# A Minibinder Against a Bacterial VOC Family Protein

The target is a bacterial VOC family protein, and the binder is a 76-residue minibinder. The site is mostly apolar but shallow: alanines, valines and a leucine on helices, with prolines and another valine in nearby strands and loops. Small side chains like these offer little for a binder to grip, so close fit matters. The site also has polar features: a tyrosine, a glutamine, two aspartates, and loop backbone groups that can hydrogen-bond. A binder must cover the apolar surface without leaving polar groups unsatisfied.

Target sequence: MIHSSTLKPQAVKFVLMASDMDRAVAFYRDVLGFDESFTTPHWSELRFGDAVLGLHGGGDGSRAQTGLSIQYGDVAQAYAAALVAGATPIQVPEQREGEPIILATLADTEGNVIMFTQYVG

Starting binder sequence: MKKVPFILFAEKDNGKFVIAASNDENRIKLVIKALESMGYTVRIFTEEELLEYAKKKGLDEEEIKKALERAKKIVQ

Computed backbone of the complex, before any changes:
């Protein structure tokens, strides 16, 4: 088989900052439903299917955009759970007219800005 | 003295509900504001009051018990 010279990645990871690593791992594992792979003070990983979250130690709690979007079957429940667990609201779940998606934004316990979605189409 | 979390029960006319629990009153106020802006009617209960409310209103008690247990596991 003649094969392309195109580069082939082995993994793609979202990198988020953590100022309190144990709190950050617990938030994504216990509240947001990711599976913990391993935890160290400097770097931790969690997974959902092929999606990988890297948590980088040394965060200062600053609010920062991440581009991470997590889809749930019930975004209102997910948003409420995140808020009671220490997240900060930015935009409550809202569906724009004519769009099949509800979107919400929040900062996690570490200041990372993330999006929750729900497909309603 | 035993820790008793505030239980938040939010419901819509279409039968959807959200249950959350927290020992932190300020956290509960945040969640109430968010859910009300989404059109939920929000009530604060003890666990016993929620179960009594569910029974009186003919709600699915098994589903509410499961959701309540999940919410309590998140309580810090």
């Amino acid at each position: 088989m003649i094969h392309s010279s195109t580069l082939k990645p082995q993994a793609v990871k979202f990198v988020l900052m953590a100022s309190d690593m144990d709190r950050a791992v617990a938030f994504y594992r216990d509240v947001l439903g990711f599976d913990e792979s391993f935890t160290t003070p400097h770097w931790s990983e969690l997974r959902f299917g092929d999606a990988v979250l890297g948590l980088h130690g040394g965060g200062d709690g600053s609010r920062a955009q991440t581009g991470l979007s997590i889809q749930y079957g019930d975004v209102a429940q997910a948003y409420a759970a995140a808020l009671v667990a220490g997240a900060t609201p930015i935009q409550v779940p809202e569906q724009r007219e004519g769009e099949p998606i509800i979107l919400a934004t929040l900062a996690d316990t570490e200041g990372n800005v993330i999006m929750f979605t729900q497909y309603v189409g | 003295m035993k820790k008793v979390p505030f239980i938040l029960f939010a419901e819509k006319d279409n039968g959807k509900f959200v249950i959350a629990a927290s020992n932190d009153e300020n956290r509960i106020k945040l969640v109430i504001k968010a859910l009300e802006s989404m059109g939920y009617t929000v009530r604060i209960f003890t666990e016993e009051e929620l179960l009594e409310y569910a029974k009186k209103k003919g709600l699915d008690e098994e589903e509410i018990k499961k959701a309540l247990e999940r919410a309590k596991k998140i309580v810090q």

Both the structures and the changes in binding described here come from computer prediction; none has been tested at the bench.

In the starting model, helix 1 of the binder supplies much of the interface. Its Arg27 side chain hydrogen-bonds to the backbone of target Leu83 and Ala87, while Leu30, Val31, Ala34 and Met38 cover apolar surface. Strand 2 adds Val18, Ile19 and Ser22; Tyr40, Ile74 and Gln76 complete the contact. This design is the first current lead.

## 1. Mutant I74L

The replacement I74L, in binder helix 3, is predicted to bind about as well as the current lead, which stays unchanged. Ile74 rests against target Ala85, whereas Leu74 turns to target Asp30 and Val31. The two side chains are equally apolar and similar in size, which may be why the exchange costs so little.

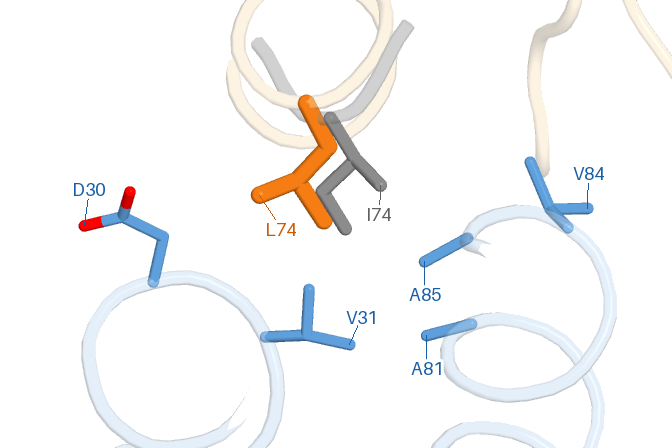
Close-up of I74L, with the old side chain in gray, the new one in orange, and target residues Asp30, Val31, Ala81, Val84 and Ala85 in blue. Dashes in these pictures mark polar contacts in a single prediction; a bond that most other predictions lack is treated as absent in the text.

## 2. Mutant Y40V

With Y40V, in a binder loop, the design is predicted to bind worse, and the current lead stands. Tyr40 covers target Ala76; Val40 makes no lasting contact with the target. Elsewhere, binder Lys12 gains a salt bridge with target Asp74, which does not make up the difference. Valine is much smaller than tyrosine, so it probably leaves this spot underfilled.

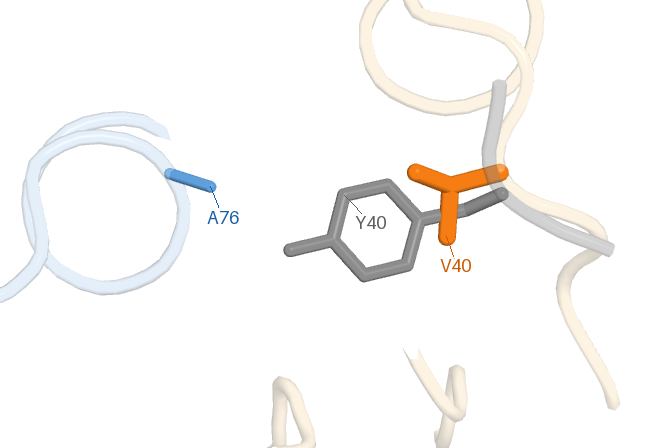
Close-up of Y40V beside target residue Ala76.

## 3. Mutant M38K, Q76I

The paired replacements M38K and Q76I are predicted to bind far worse, so neither is kept. Met38, in helix 1, lies against target Ala76 and Pro93, and the Gln76 side chain, in a loop, hydrogen-bonds to the backbone of Ala85. The model cannot place the mutant reliably, so its new contacts cannot be read. A charged lysine suits an apolar patch poorly and isoleucine's side chain cannot hydrogen-bond, but the pair does not show which change matters more.

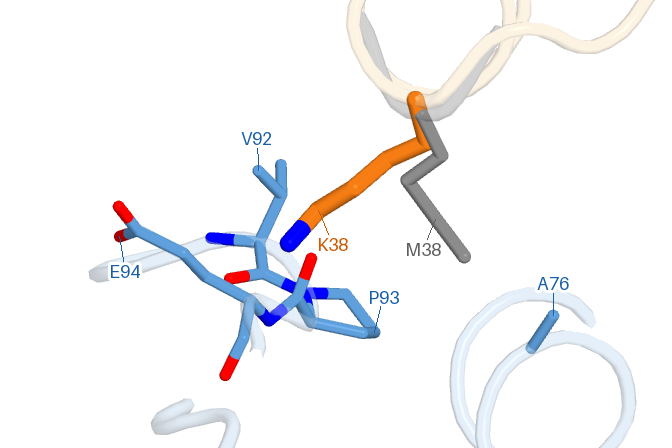
Close-up of M38K, laid onto the earlier design's pose, with target residues Ala76, Val92, Pro93 and Glu94.

## 4. Mutant A20I, R27P

A20I, in strand 2, and R27P, in helix 1, together are predicted to bind far worse; the current lead is retained. Ala20 only grazes target Val84, while Ile20 reaches Ala80, Ala81 and Val84. Pro27 keeps contact with Val84 but loses Arg27's hydrogen bonds to the backbone of Leu83 and Ala87 and its contact with Gly86. Binder Ser22 also loses Val84. Proline's side chain cannot hydrogen-bond and often disrupts helices, a likely problem here, although A20I is not tested separately.

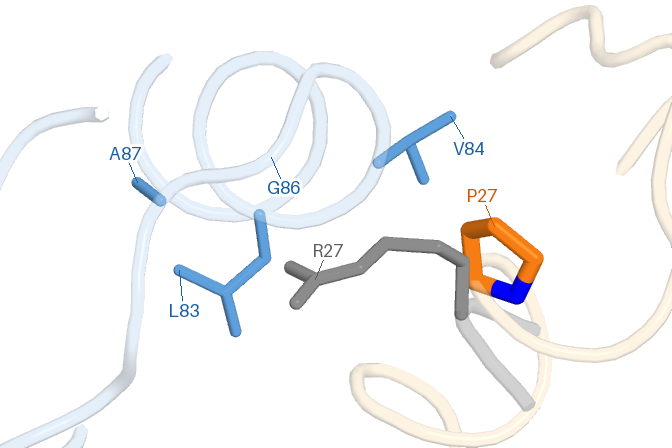
Close-up of R27P with target residues Leu83, Val84, Gly86 and Ala87.

## 5. Mutant S37E

The replacement S37E, in helix 1, is predicted to bind better and becomes the current lead. Ser37 is only marginally in contact with target Val92, whereas Glu37 rests firmly against it. Binder Leu30 also gains target Leu83, while Ser22 loses Val84. Glutamate's longer side chain may simply reach Val92 better; the contacts do not show what its charge contributes.

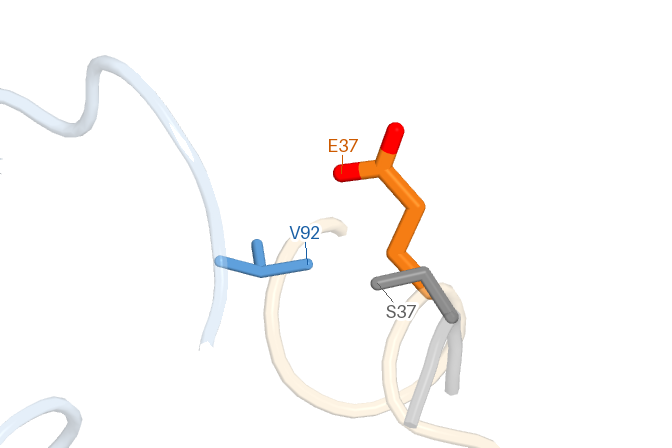
Close-up of S37E beside target residue Val92.

## 6. Mutant V18S, E37I

Combining V18S, in strand 2, with E37I, in helix 1, gives a mutant predicted to bind far worse, and Val18 and Glu37 remain in the current lead. Val18 covers target Ala76 and Gln77; Ser18 has only a glancing contact with Val84. Ile37 likewise has a weaker hold on Val92 than Glu37. The whole pose shifts, and the backbone hydrogen bond from binder Ile19 to target Gln77 disappears. Small, polar serine is probably a poor substitute for valine's apolar cover, but the two effects cannot be separated.

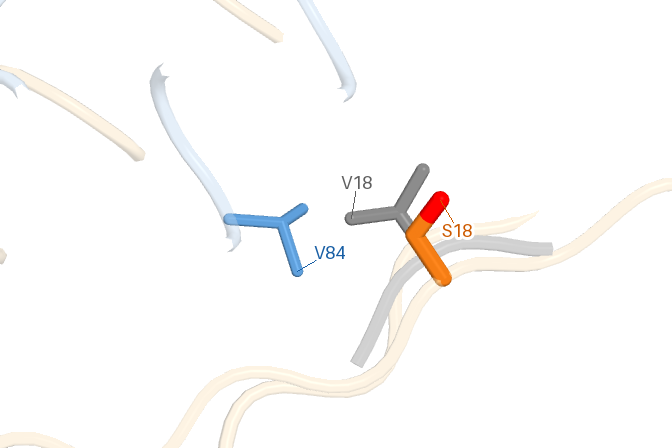
Close-up of V18S, with the old binder laid onto the new pose, and target residue Val84.

## 7. Mutant A34N

A34N, in helix 1, is predicted to bind about as well as the current lead, which does not change. Ala34 lies at the margin of contact with target Tyr79, Leu83 and Val92. Asn34 meets all three more fully and adds Pro89, but binder Leu30 loses Leu83. The extra contact may be offset by the cost of setting a polar amide against largely apolar surface.

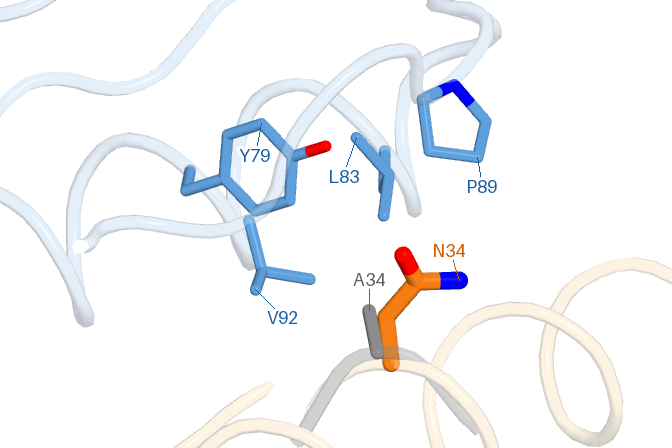
Close-up of A34N with target residues Tyr79, Leu83, Pro89 and Val92.

## 8. Mutant R27T, L35F

For R27T and L35F, both in helix 1, predicted binding is about level with the current lead, and neither is adopted. Thr27 keeps only target Val84, losing Arg27's backbone hydrogen bonds to Leu83 and Ala87. Leu35 just brushes Ala80, while Phe35 covers Ala76 and Ala80. Contacts from binder Ile19, Val31 and Tyr40 are also lost. The larger aromatic Phe35 may compensate for the weaker residue 27, but the pair cannot prove it.

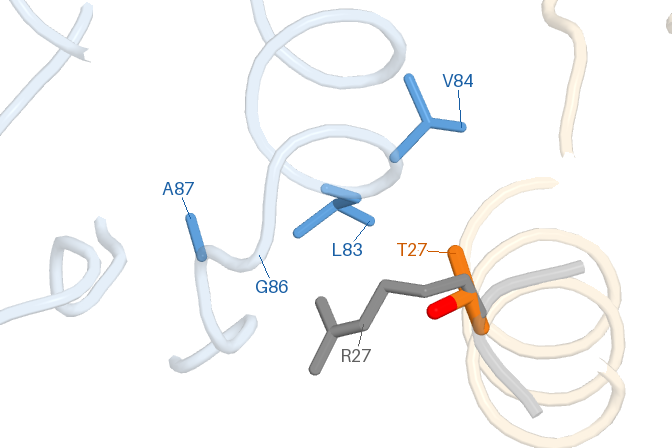
Close-up of R27T with target residues Leu83, Val84, Gly86 and Ala87.

## 9. Mutant V31I

V31I, in helix 1, is predicted to bind worse, leaving the current lead in place. Val31 contacts target Leu83 and Val84, but Ile31 keeps only Leu83. Nearby, binder Val18 exchanges Ala76 and Gln77 for Ala80 and Val84, and Ile19 loses its backbone hydrogen bond to Gln77. Since both side chains are apolar, isoleucine's extra bulk is the likelier problem.

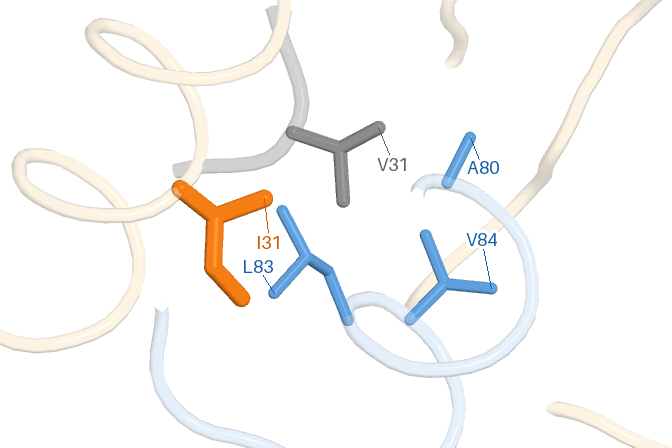
Close-up of V31I with target residues Ala80, Leu83 and Val84.

## 10. Mutant S22I

The replacement S22I, in strand 2, is predicted to bind worse, and Ser22 stays. Ser22 sits at the edge of contact with target Val84; Ile22 has no lasting contact at all. The pose shifts, Val18 moves from Ala76 and Gln77 to Ala80 and Val84, and Ile19's backbone hydrogen bond to Gln77 is lost. Isoleucine is far larger than serine and may not fit at this position.

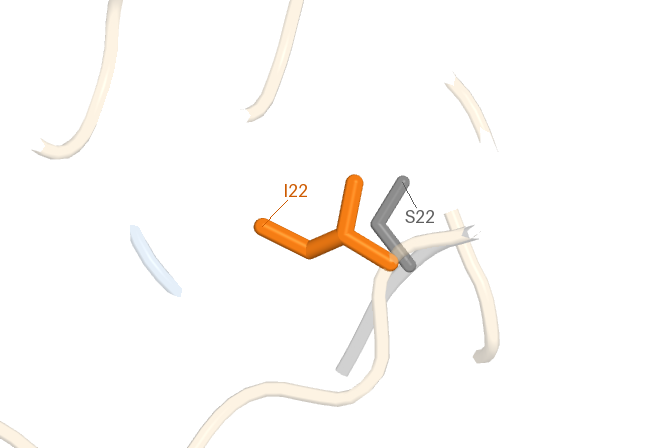
Close-up of S22I, with the old binder laid onto the new pose and no target residue close enough to be drawn.

## 11. Mutant E37Y, Y40N

Together, E37Y in helix 1 and Y40N in the following loop are predicted to bind far worse, so the current lead keeps Glu37 and Tyr40. Tyr37 still covers target Val92, but Asn40 loses Tyr40's contact with Ala76. Binder Leu30 also lets go of Leu83. Asparagine is smaller and more polar than tyrosine, a plausible weakness beside alanine, though the share due to E37Y is unknown.

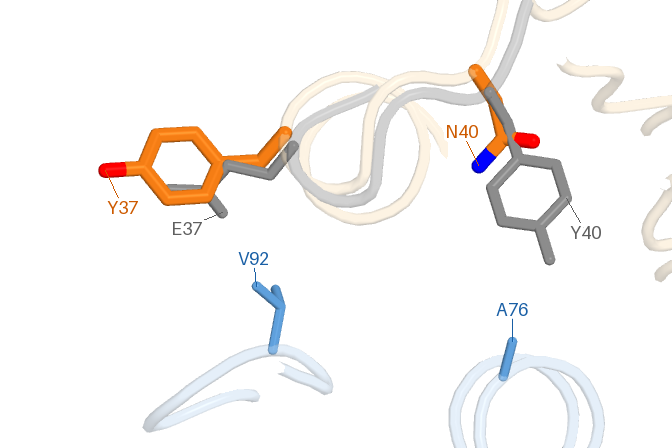
Close-up of E37Y and Y40N with target residues Ala76 and Val92.

## 12. Mutant Y40M

Y40M, in the same loop, is predicted to bind about as well as the current lead, which is kept. Like Val40, Met40 loses the steady contact with target Ala76, so that contact alone does not explain the different outcomes. Methionine's larger apolar side chain may still shield the area better than valine's.

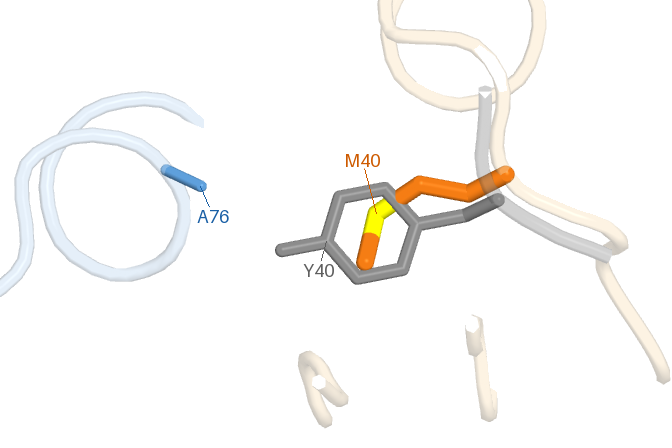
Close-up of Y40M beside target residue Ala76.

## 13. Mutant R27Q

R27Q, in helix 1, is predicted to bind worse, and Arg27 is retained. Arg27 hydrogen-bonds to the backbone of target Leu83 and Ala87 and covers Val84 and Gly86. Gln27 comes only marginally close to these four residues. Binder Ser22 gains Val84, while Leu30 loses Leu83. Glutamine can hydrogen-bond too, but it is shorter than arginine and probably falls short.

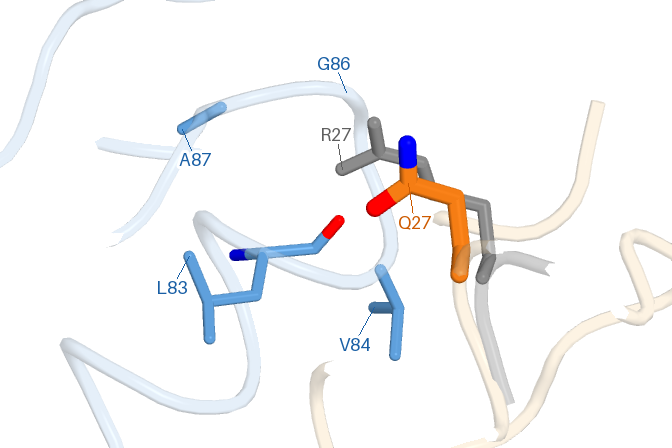
Close-up of R27Q with target residues Leu83, Val84, Gly86 and Ala87.

## 14. Mutant L30V

With L30V, in helix 1, predicted binding is about the same, and the current lead carries on unaltered. Leu30 touches target Leu83 and Pro89; Val30 keeps only Pro89, and binder Arg27 loses its contact with Val84. Valine is smaller but still apolar, which may be enough here.

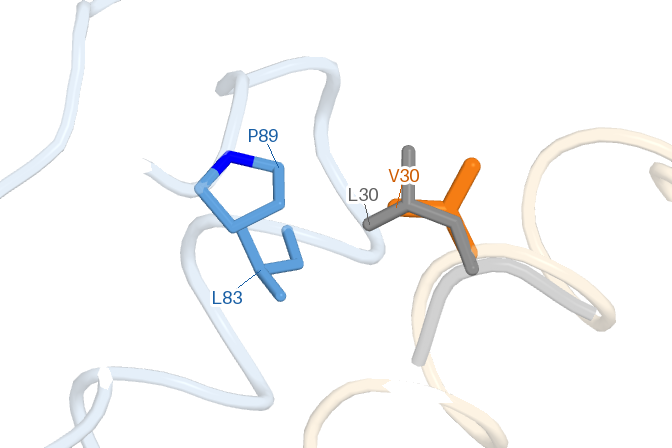
Close-up of L30V with target residues Leu83 and Pro89.

## 15. Mutant F9L, A67K

F9L, in strand 1, and A67K, in helix 3, together are predicted to bind better, and both join S37E in the current lead. Residue 9 has no lasting target contact before or after. Ala67 has none either, but Lys67 forms a salt bridge with target Asp74 and lies against Gln77. The attraction of opposite charges is the likely source of the gain, although F9L is not isolated.

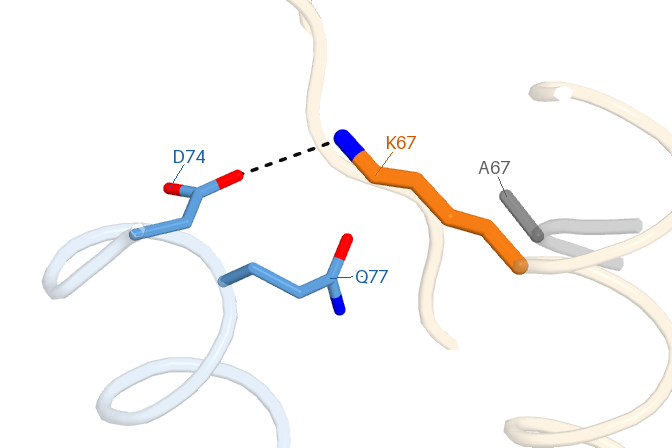
Close-up of A67K with target residues Asp74 and Gln77.

## 16. Mutant R27F, A34R

R27F and A34R, both in helix 1, are predicted to bind far worse, and the current lead is unchanged. The modelled pose is too uncertain to show new contacts. What is at stake is Arg27's pair of backbone hydrogen bonds to target Leu83 and Ala87, along with Ala34's light contact with Tyr79, Leu83 and Val92. Phenylalanine's side chain cannot replace those hydrogen bonds, but A34R may also contribute.

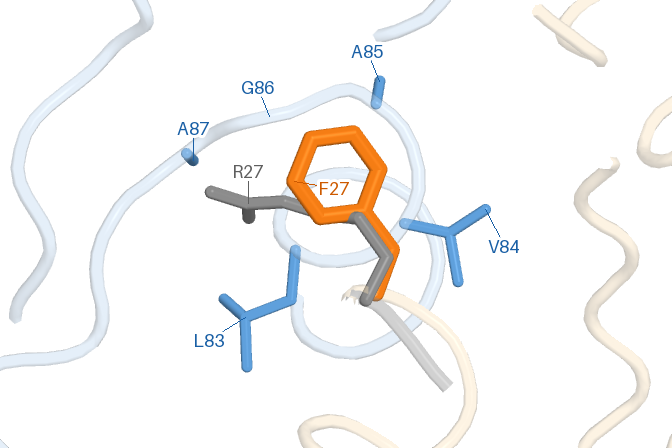
Close-up of R27F with target residues Leu83, Val84, Ala85, Gly86 and Ala87.

## 17. Mutant F17A, R70E

The pair F17A, in strand 2, and R70E, in helix 3, is predicted to bind worse, and neither is taken up. Phe17 and Ala17 both make only slight contact with target Asp74 and Gln77. Arg70 lies near target Asp30, a contact Glu70 gives up, and Lys67 loses Gln77. Replacing a positive charge with a negative one near an aspartate is probably unfavorable, though F17A may share the blame.

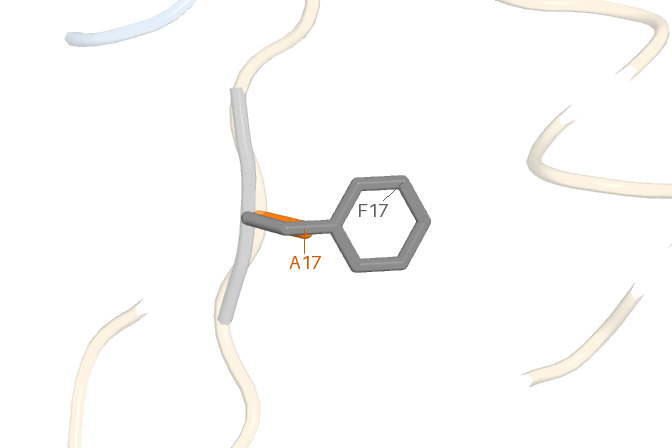
Close-up of F17A, with no target residue close enough to be drawn.

## The final design

The best design overall is the current lead from mutant 15, which carries S37E, F9L and A67K. It is predicted to bind better than the starting design, with a confidently modelled interface.

Final binder sequence: MKKVPFILLAEKDNGKFVIAASNDENRIKLVIKALEEMGYTVRIFTEEELLEYAKKKGLDEEEIKKKLERAKKIVQ

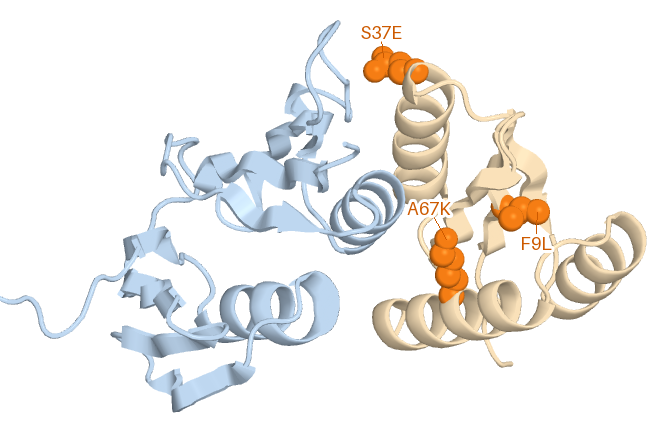
The whole final complex, with the target in pale blue, the binder in pale orange, and the side chains that differ from the start as orange spheres.

## What this target wants from a binder

The predictions favor a helix that covers the target's small apolar residues and also satisfies its exposed backbone. Arginine at binder position 27 does both, and glutamine alone is a poor substitute. Threonine holds level only alongside L35F, so arginine's importance may depend on its surroundings.

Fit matters at Val31 and Ser22, where isoleucine is predicted to weaken binding. Position 40 favors a large side chain: tyrosine or methionine rather than valine. Positions 30 and 74 accept a change between similar apolar residues, and position 34 accepts asparagine. Apolar residues at 18 and 38, and the hydrogen-bonding Gln76, look worth keeping, but they are tested only in pairs.

At the polar edges, glutamate at 37 is favored beside target Val92, and lysine at 67 probably helps by pairing with Asp74. The predictions advise against added bulk at 22 and 31, and more tentatively against lysine at 38, proline at 27 and negative charge near Asp30.